# Mutating a nanobody against the PH domain of Rho GTPase-activating protein 20

The target is the PH domain of rat Rho GTPase-activating protein 20: LLIDGPVELKRGLQRQERHLFLFNDLFVSAKIKYNNNFKIKNKVKLADMWTASCVDEVGEGNTNALKSFVLGWPTVNFVATFSSPEQKDKWLSLLQRYIALE

The starting nanobody, numbered sequentially along its chain, is: QVQLVESGGGLVQAGGSLRLSCAVSGRTFSILSLGWFRQAPGKEREFVAGIVVDDGLKYVADSAKGRFTISRDNAKNSVYLQMDSLKPEDTALYYCAADVDLDDDSSDIDTGEFYWGQGTQVTVSS

Structure prediction before any mutation:
Amino acid sequence: LLIDGPVELKRGLQRQERHLFLFNDLFVSAKIKYNNNFKIKNKVKLADMWTASCVDEVGEGNTNALKSFVLGWPTVNFVATFSSPEQKDKWLSLLQRYIALE
Amino acid sequence: QVQLVESGGGLVQAGGSLRLSCAVSGRTFSILSLGWFRQAPGKEREFVAGIVVDDGLKYVADSAKGRFTISRDNAKNSVYLQMDSLKPEDTALYYCAADVDLDDDSSDIDTGEFYWGQGTQVTVSS
């Protein structure tokens, strides 16, 4: 396990909170249940994933580009928003590094 | 069903520009985002750029940042990729793709399906 933590995932107009887990070759997103239990929502090989930076600083929506990047795989594409720019940069850097190793 | 038809590919010299177009048609599904992917020979398909339909948020892969611009024309139901400062490594088959919310009873954002066009070839000569 390289890192784990909370994120807001946006798809279309819907926003939902998830807890993410990043392993050397595997990515897991989970829904937080009561009592700190998790329900796994996705298990994805890093080889199938991509990331992208948000380019519109003033965006027309509620997305804070400094705290966000796009995270996707062949069935979905999310805007992931983290608690701070520092957390966003940490997650993006780790994802980019380990996706590139696949 | 959503249908995507790309156009605008071709051969261009390094440093040149191309504009790709994607005509989007179809019924019954809400399109959540539109974007472009590419696949070079012997490589995996990779994301290039996209736009969230509802709020217009644009996003771009690092390899294309500052060189490619995505835009959408709601009146023509089209999405475009303006590619400037092209490099030989941009040579690939470019696909238009739509992130579609399936019309079922599930409200879970984790389920979906991408629809793909057939692709348009971009070749950048050195």

All structures and outcomes here are predictions from a model, and none has been checked by experiment.

## L32M and G112K

What happens with methionine in CDR1 and lysine in CDR3? Predicted affinity falls steeply from the starting design, which remains the baseline. The binder's Leu32 originally rests against target Arg11 and Gly12, while its Gly112 grazes target Arg11, Thr75 and Val76. The variant has no reliable pose. A long, positive lysine may fit poorly beside that arginine, though either mutation could be responsible.

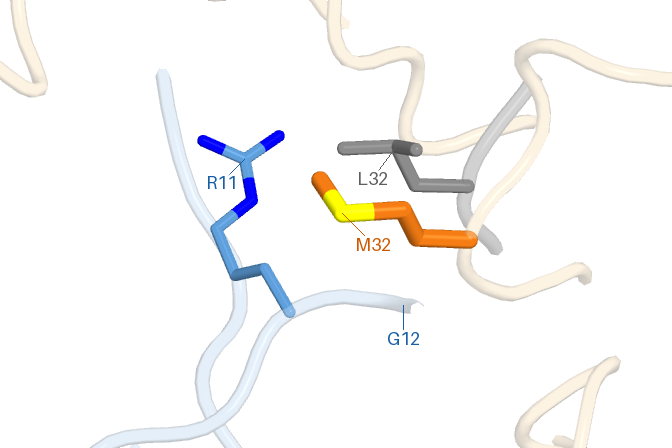
L32M beside target Arg11 and Gly12, with the old side chain gray, the new one orange and target residues blue. These views use one predicted model apiece and draw its polar contacts as dashes; the text goes by what most predictions agree on, which may be fewer bonds.

## D99L and E113L

Can two CDR3 acids become leucines? The calculation disfavors the pair. Binder Asp99 gives up its salt bridge to target Arg11, and its replacement lies against target Val76. Leu113 loses the backbone hydrogen bond that Glu113 makes with target Thr75. The binder's Asp101 now pairs with the arginine, but its Val100 stops bonding there, so the compensation seems incomplete.

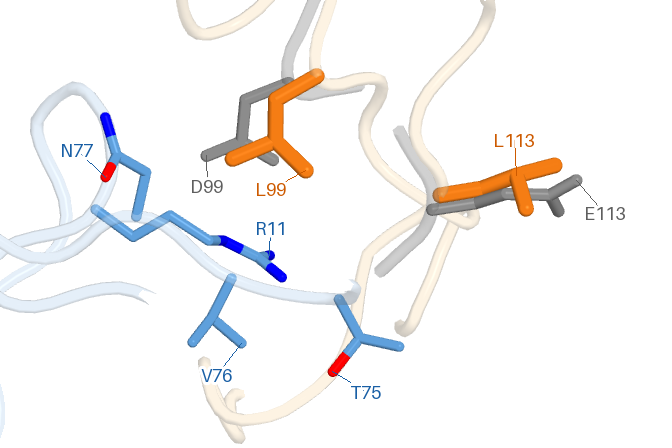
D99L and E113L with target Arg11, Thr75, Val76 and Asn77.

## G112S and F114L

How does the end of CDR3 respond to serine and leucine? By the model, this variant is far less likely to bind, and it cannot be placed with confidence. Baseline Phe114 covers the target's Trp50 and its stretch from Pro74 to Asn77. Leucine offers less surface, while serine may crowd a turn that needs glycine.

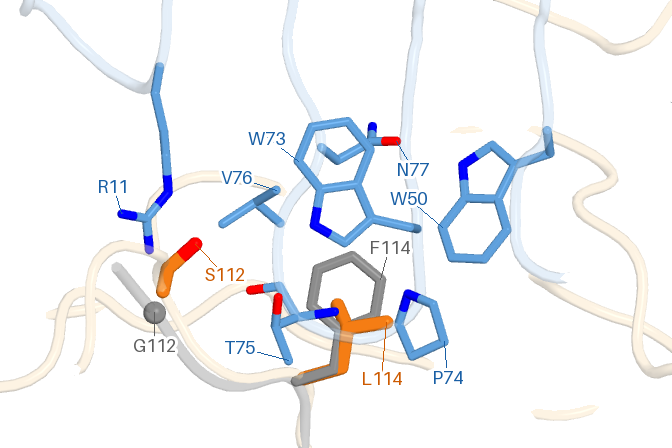
G112S and F114L overlaid on the baseline pose, near target Arg11, Trp50 and Trp73 through Asn77.

## D101P and F114M

What about proline and methionine in the same loop? Predicted affinity rises, and this variant becomes the baseline. Binder Met114 keeps target Thr75, Val76 and Asn77 but lets go of Trp50 and Pro74. Pro101, like the aspartate before it, only brushes target Arg11. Elsewhere, binder Asp62 gains a backbone bond to target Ser53, while binder Asp55 loses its salt bridge to target Lys10. The contacts give no clear explanation, although proline may help by stiffening CDR3.

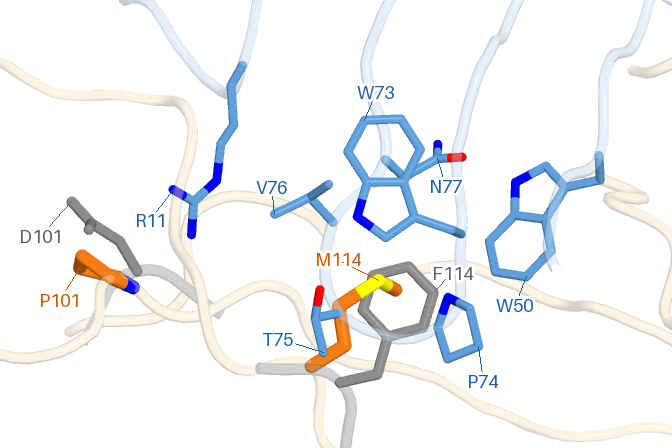
D101P and F114M with target Arg11, Trp50 and Trp73 through Asn77.

## T111D and M114Y

Does CDR3 benefit from another acid and a tyrosine? The variant is less likely to bind, by the model. Asp111 preserves threonine's backbone hydrogen bond to target Arg11. Tyr114 lies along target Pro74 to Val76 and bonds to the backbone of Asn77. These contacts look reasonable, so the cost may lie in adding charge to an already acidic loop, or in binder Asp62 losing its hold on target Ser53.

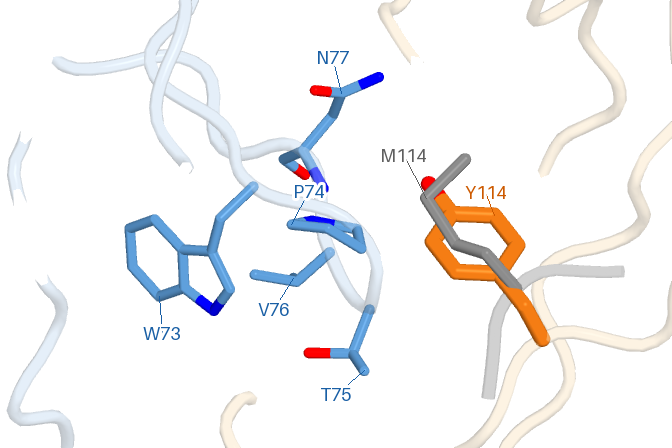
M114Y beside target Trp73 through Asn77.

## G56V and D99V

Is valine tolerated at these CDR2 and CDR3 positions? The calculation strongly disfavors the combination and yields no dependable pose. Valine cannot reproduce the salt bridge from binder Asp99 to target Arg11. Binder Gly56 scarcely reaches target Val58, but a branched side chain there could strain the CDR2 turn.

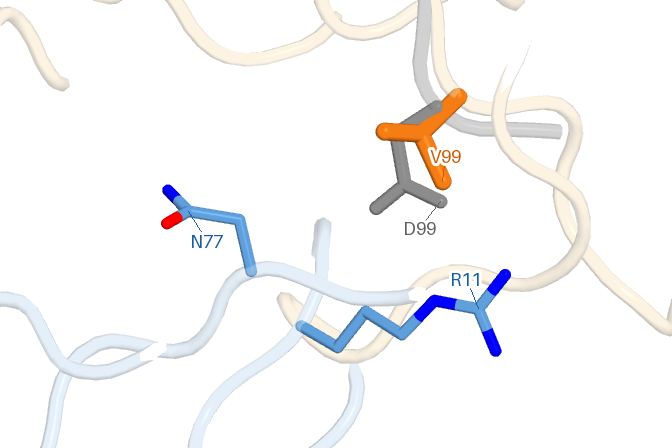
D99V superimposed on the baseline pose, with target Arg11 and Asn77.

## V100I and D104P

What follows from a slightly larger side chain and a second proline in CDR3? By the model, the variant is more likely to bind, and both mutations are carried forward. Ile100 makes the same backbone hydrogen bond to target Arg11 as valine, and neither residue at binder position 104 touches the target consistently. Since these contacts do not account for the gain, a better organized loop is one possibility.

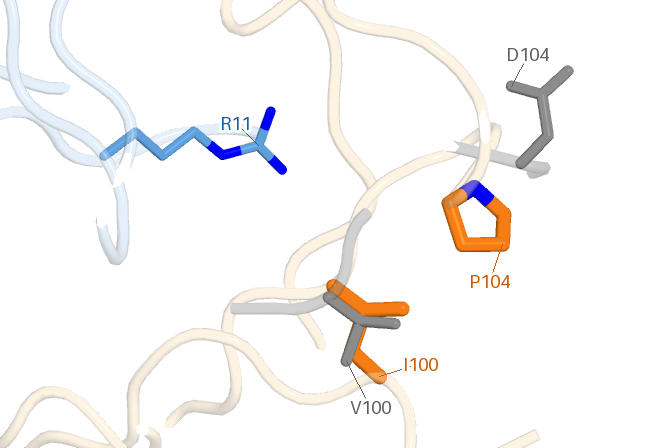
V100I and D104P with target Arg11.

## D54M and K58A

Can CDR2 exchange two charged residues for nonpolar ones? Predicted affinity drops sharply. In the baseline, binder Asp54 touches target Leu13, and binder Lys58 lies against target Glu57, their backbones hydrogen bonded. Neither replacement keeps a steady contact, and binder Leu57 also leaves target Asp56. Alanine could make the same backbone bond in principle, so its loss suggests that this edge of the binder has moved.

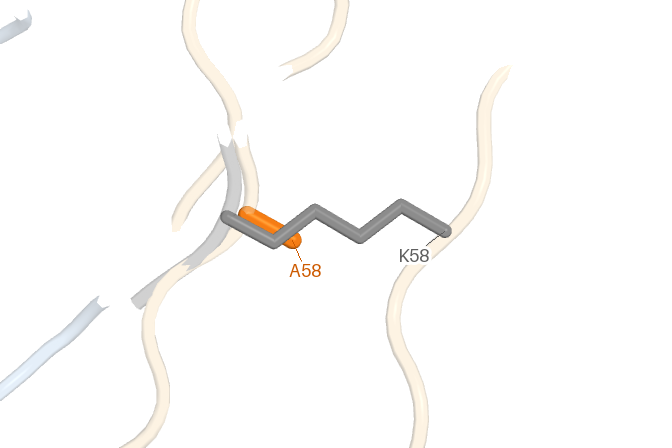
K58A, with the baseline binder laid onto the variant's pose and no target residue near enough to draw.

## D99E and M114G

Suppose one CDR3 acid grows longer while the methionine loses its side chain? The variant is much less likely to bind, by the model, and no convincing pose emerges. Glu99 retains the charge that pairs with target Arg11, though perhaps not the geometry. Gly114 has no side chain to cover target Pro74 through Asn77 as methionine does, which plausibly removes an anchor.

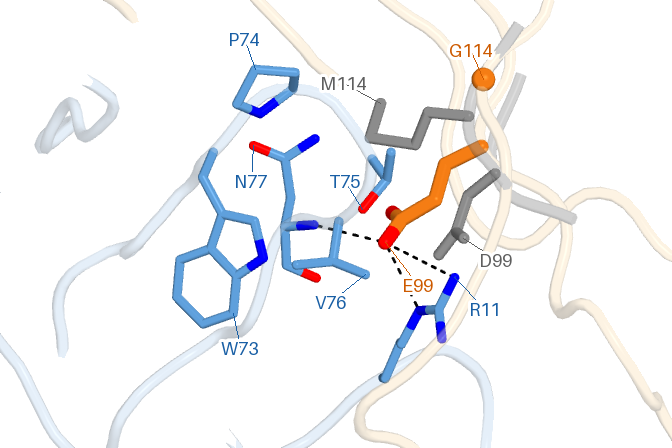
D99E and M114G with target Arg11 and Trp73 through Asn77.

## I100V and M114F

What if two CDR3 positions return to their starting residues? The calculation disfavors this reversal. Val100 keeps the backbone bond to target Arg11, and Phe114 adds target Trp50 to methionine's contacts. However, binder Val60 loses a backbone bond to target Val55, and binder Asp99 nestles less closely against the arginine. A wider contact at one position evidently need not improve the whole interface.

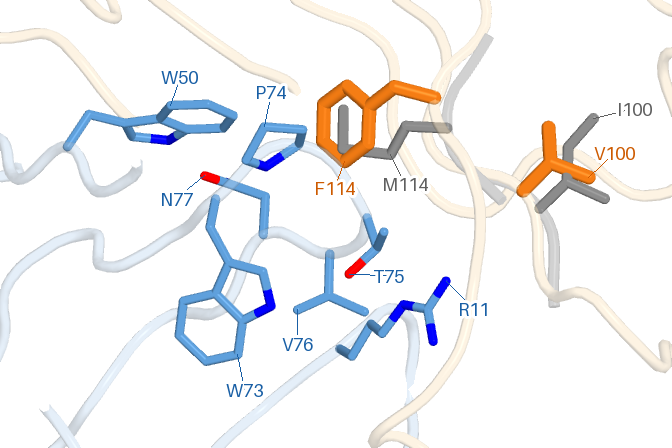
I100V and M114F with target Arg11, Trp50 and Trp73 through Asn77.

## D99L and M114F

Does that phenylalanine fare differently alongside leucine at 99? Predicted affinity falls again. The pose shifts, with Leu99 settling against target Val76 and Asn77 and the salt bridge to target Arg11 gone. Phe114 holds only target Pro74 from the stretch that methionine covers. The leucine may be competing for the same patch while leaving the arginine short of a partner.

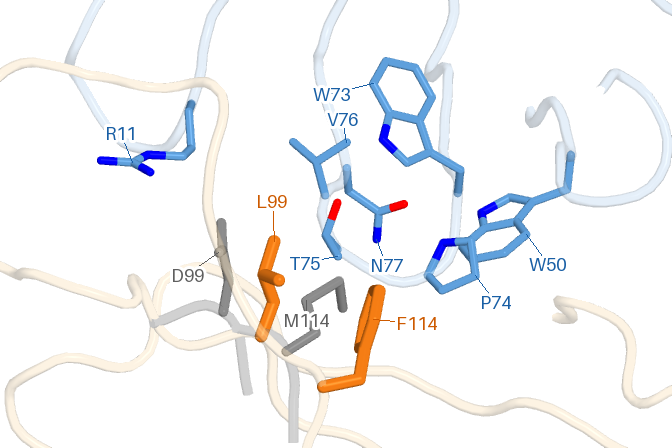
D99L and M114F near target Arg11, Trp50 and Trp73 through Asn77.

## L57D and Y59W

How does CDR2 take an added acid and a larger ring? This variant is heavily disfavored by the calculation, with no trustworthy pose. Baseline Leu57 sits against target Asp56, so an aspartate could meet charge repulsion. Binder Tyr59 touches target Asp56 and Val79 and hydrogen bonds to Lys10. Tryptophan lacks its hydroxyl and may be too bulky.

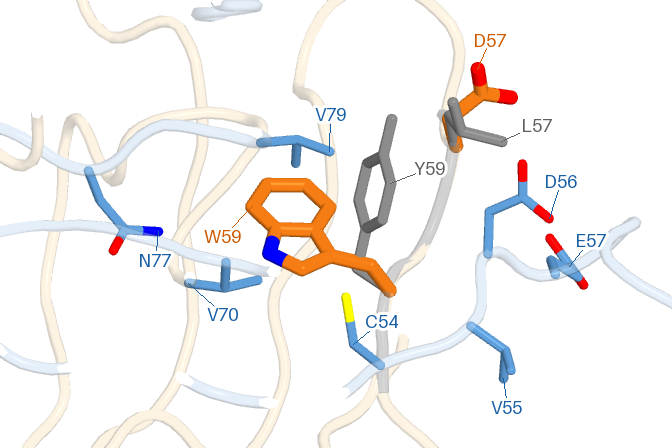
L57D and Y59W placed on the baseline pose, near target Cys54 through Glu57, Val70, Asn77 and Val79.

## L32Y and M114F

And if phenylalanine at 114 is paired with tyrosine in CDR1? Predicted affinity rises, making this the new baseline. Tyr32 contacts target Arg11 and Gly12, where leucine reaches only the arginine in the preceding baseline. Phe114 covers target Pro74 to Val76, releasing Asn77. Binder Phe47 regains target Trp50, and binder Asp55 its salt bridge to target Lys10. An aromatic ring suits arginine's flat, charged end, and M114F loses with its other partners, so Tyr32 is a plausible contributor, although it is never tested alone.

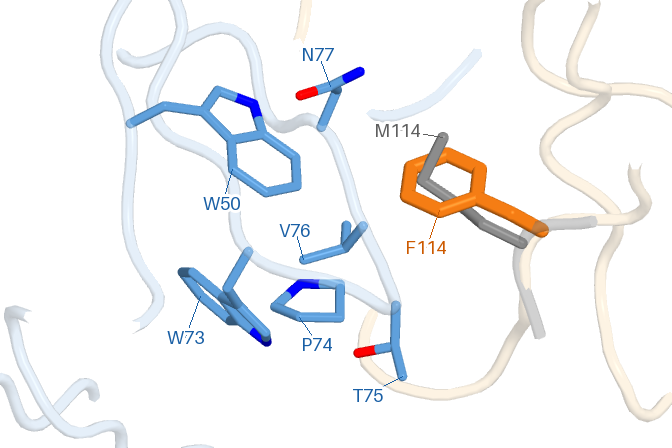
M114F with target Trp50 and Trp73 through Asn77.

## D54L and Y59H

Would CDR2 do better with leucine and histidine? By the model, binding becomes far less likely. Leu54 hardly reaches target Leu13, which Asp54 touches, and binder Asp55 loses that contact too. His59 keeps tyrosine's contact with target Val70 but trades Asn77 for Ala52. A greasy residue near a target leucine sounds attractive, yet the aspartate may be needed to shape the loop.

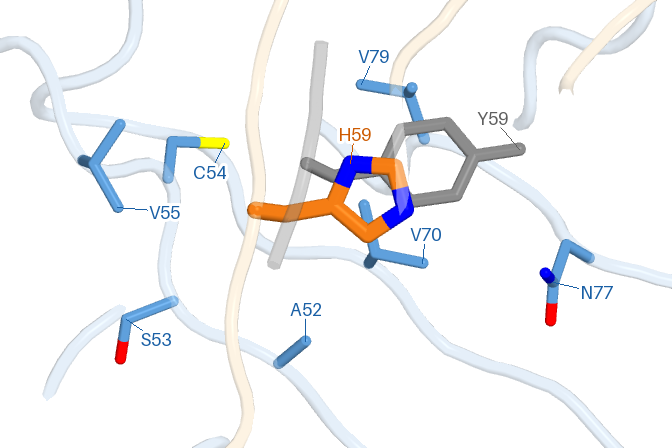
Y59H with target Ala52 through Val55, Val70, Asn77 and Val79.

## Y32N and Y59E

Can smaller polar residues stand in for the tyrosines of CDR1 and CDR2? Predicted affinity plunges, and the model finds no secure placement. The baseline rings cover target Arg11 and Gly12 from position 32, and target Val70 and Asn77 from position 59. Asparagine offers much less surface, and glutamate would bring a charge against a nonpolar valine.

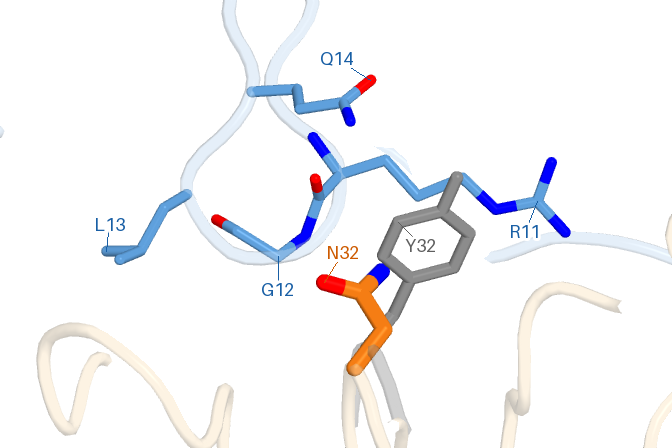
Y32N overlaid on the baseline pose, beside target Arg11 through Gln14.

## D55S and I109A

What does trimming side chains in CDR2 and CDR3 do? The calculation disfavors it by a wide margin. Ser55 loses both the salt bridge to target Lys10 and the contact with Leu13. Ala109 preserves the backbone bond to target Arg11 but gives up isoleucine's packing against target Leu9, Arg11, Gln14, Gln16 and Phe78. Either loss could be costly, and that backbone bond does not rescue the variant.

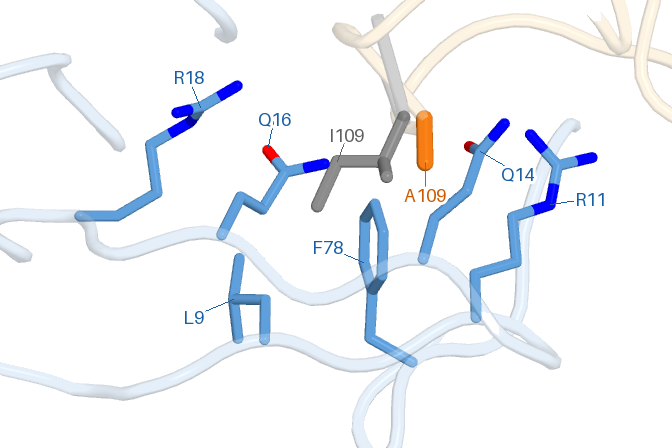
I109A among target Leu9, Arg11, Gln14, Gln16, Arg18 and Phe78.

## Y59K and I109T

Can lysine in CDR2 and threonine in CDR3 serve instead? The model makes this variant far less likely to bind and leaves its pose uncertain. Threonine is branched like binder Ile109, but brings a smaller, polar group toward target Leu9 and Phe78. Lysine replaces the Tyr59 ring beside target Val70 with a flexible, charged chain. Both probably weaken nonpolar packing.

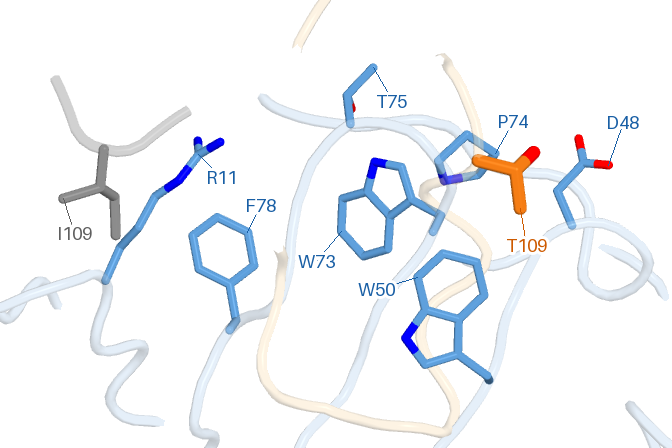
I109T superimposed on the baseline pose, with target Arg11, Asp48, Trp50, Trp73 through Thr75 and Phe78.

## What the predictions favor

The best design carries L32Y, V100I, D101P and D104P, with position 114 back at phenylalanine. It has a confidently modelled interface and is predicted to be far more likely to bind than the starting nanobody.

Its sequence is: QVQLVESGGGLVQAGGSLRLSCAVSGRTFSIYSLGWFRQAPGKEREFVAGIVVDDGLKYVADSAKGRFTISRDNAKNSVYLQMDSLKPEDTALYYCAADIPLDPDSSDIDTGEFYWGQGTQVTVSS

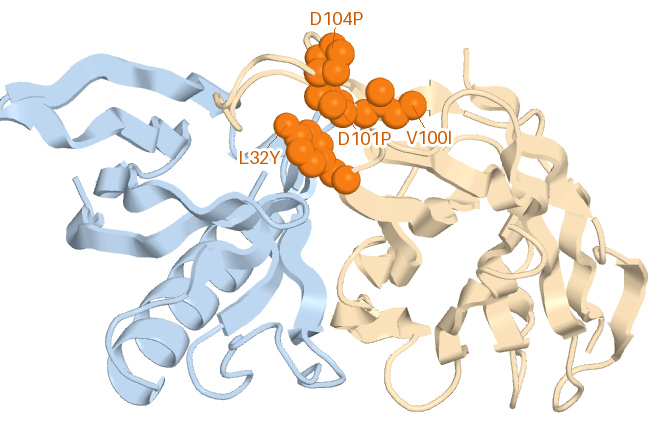
The final complex, with the target pale blue, the binder pale orange and side chains that differ from the start as orange spheres.

Because mutations come in pairs, individual preferences are inferences. The predictions favor surrounding target Arg11 with an aspartate at binder position 99, a tyrosine at 32 and backbone hydrogen bonds from CDR3. They favor a large nonpolar side chain at 109, against target Leu9 and Phe78, and phenylalanine or methionine at 114, along target Pro74 to Val76. Binder Asp55, Asp108 and Asp110 complement target Lys10, Lys41 and Arg18, respectively.

Along the target's strands, the favored design keeps Tyr59 against target Val70 and Leu57 against target Val79. Its framework residues Phe37 and Phe47 cover target Trp50, while its Lys58 and Val60 pair backbones with target Val55 and Ser53. Prolines at binder positions 101 and 104 accompany predicted gains, perhaps by steadying CDR3.

The calculations argue against replacing the binder's Asp54, Asp99 or Tyr59, adding side chains at its Gly56 or Gly112, and shrinking its residues 109 or 114, since every variant that does so is disfavored.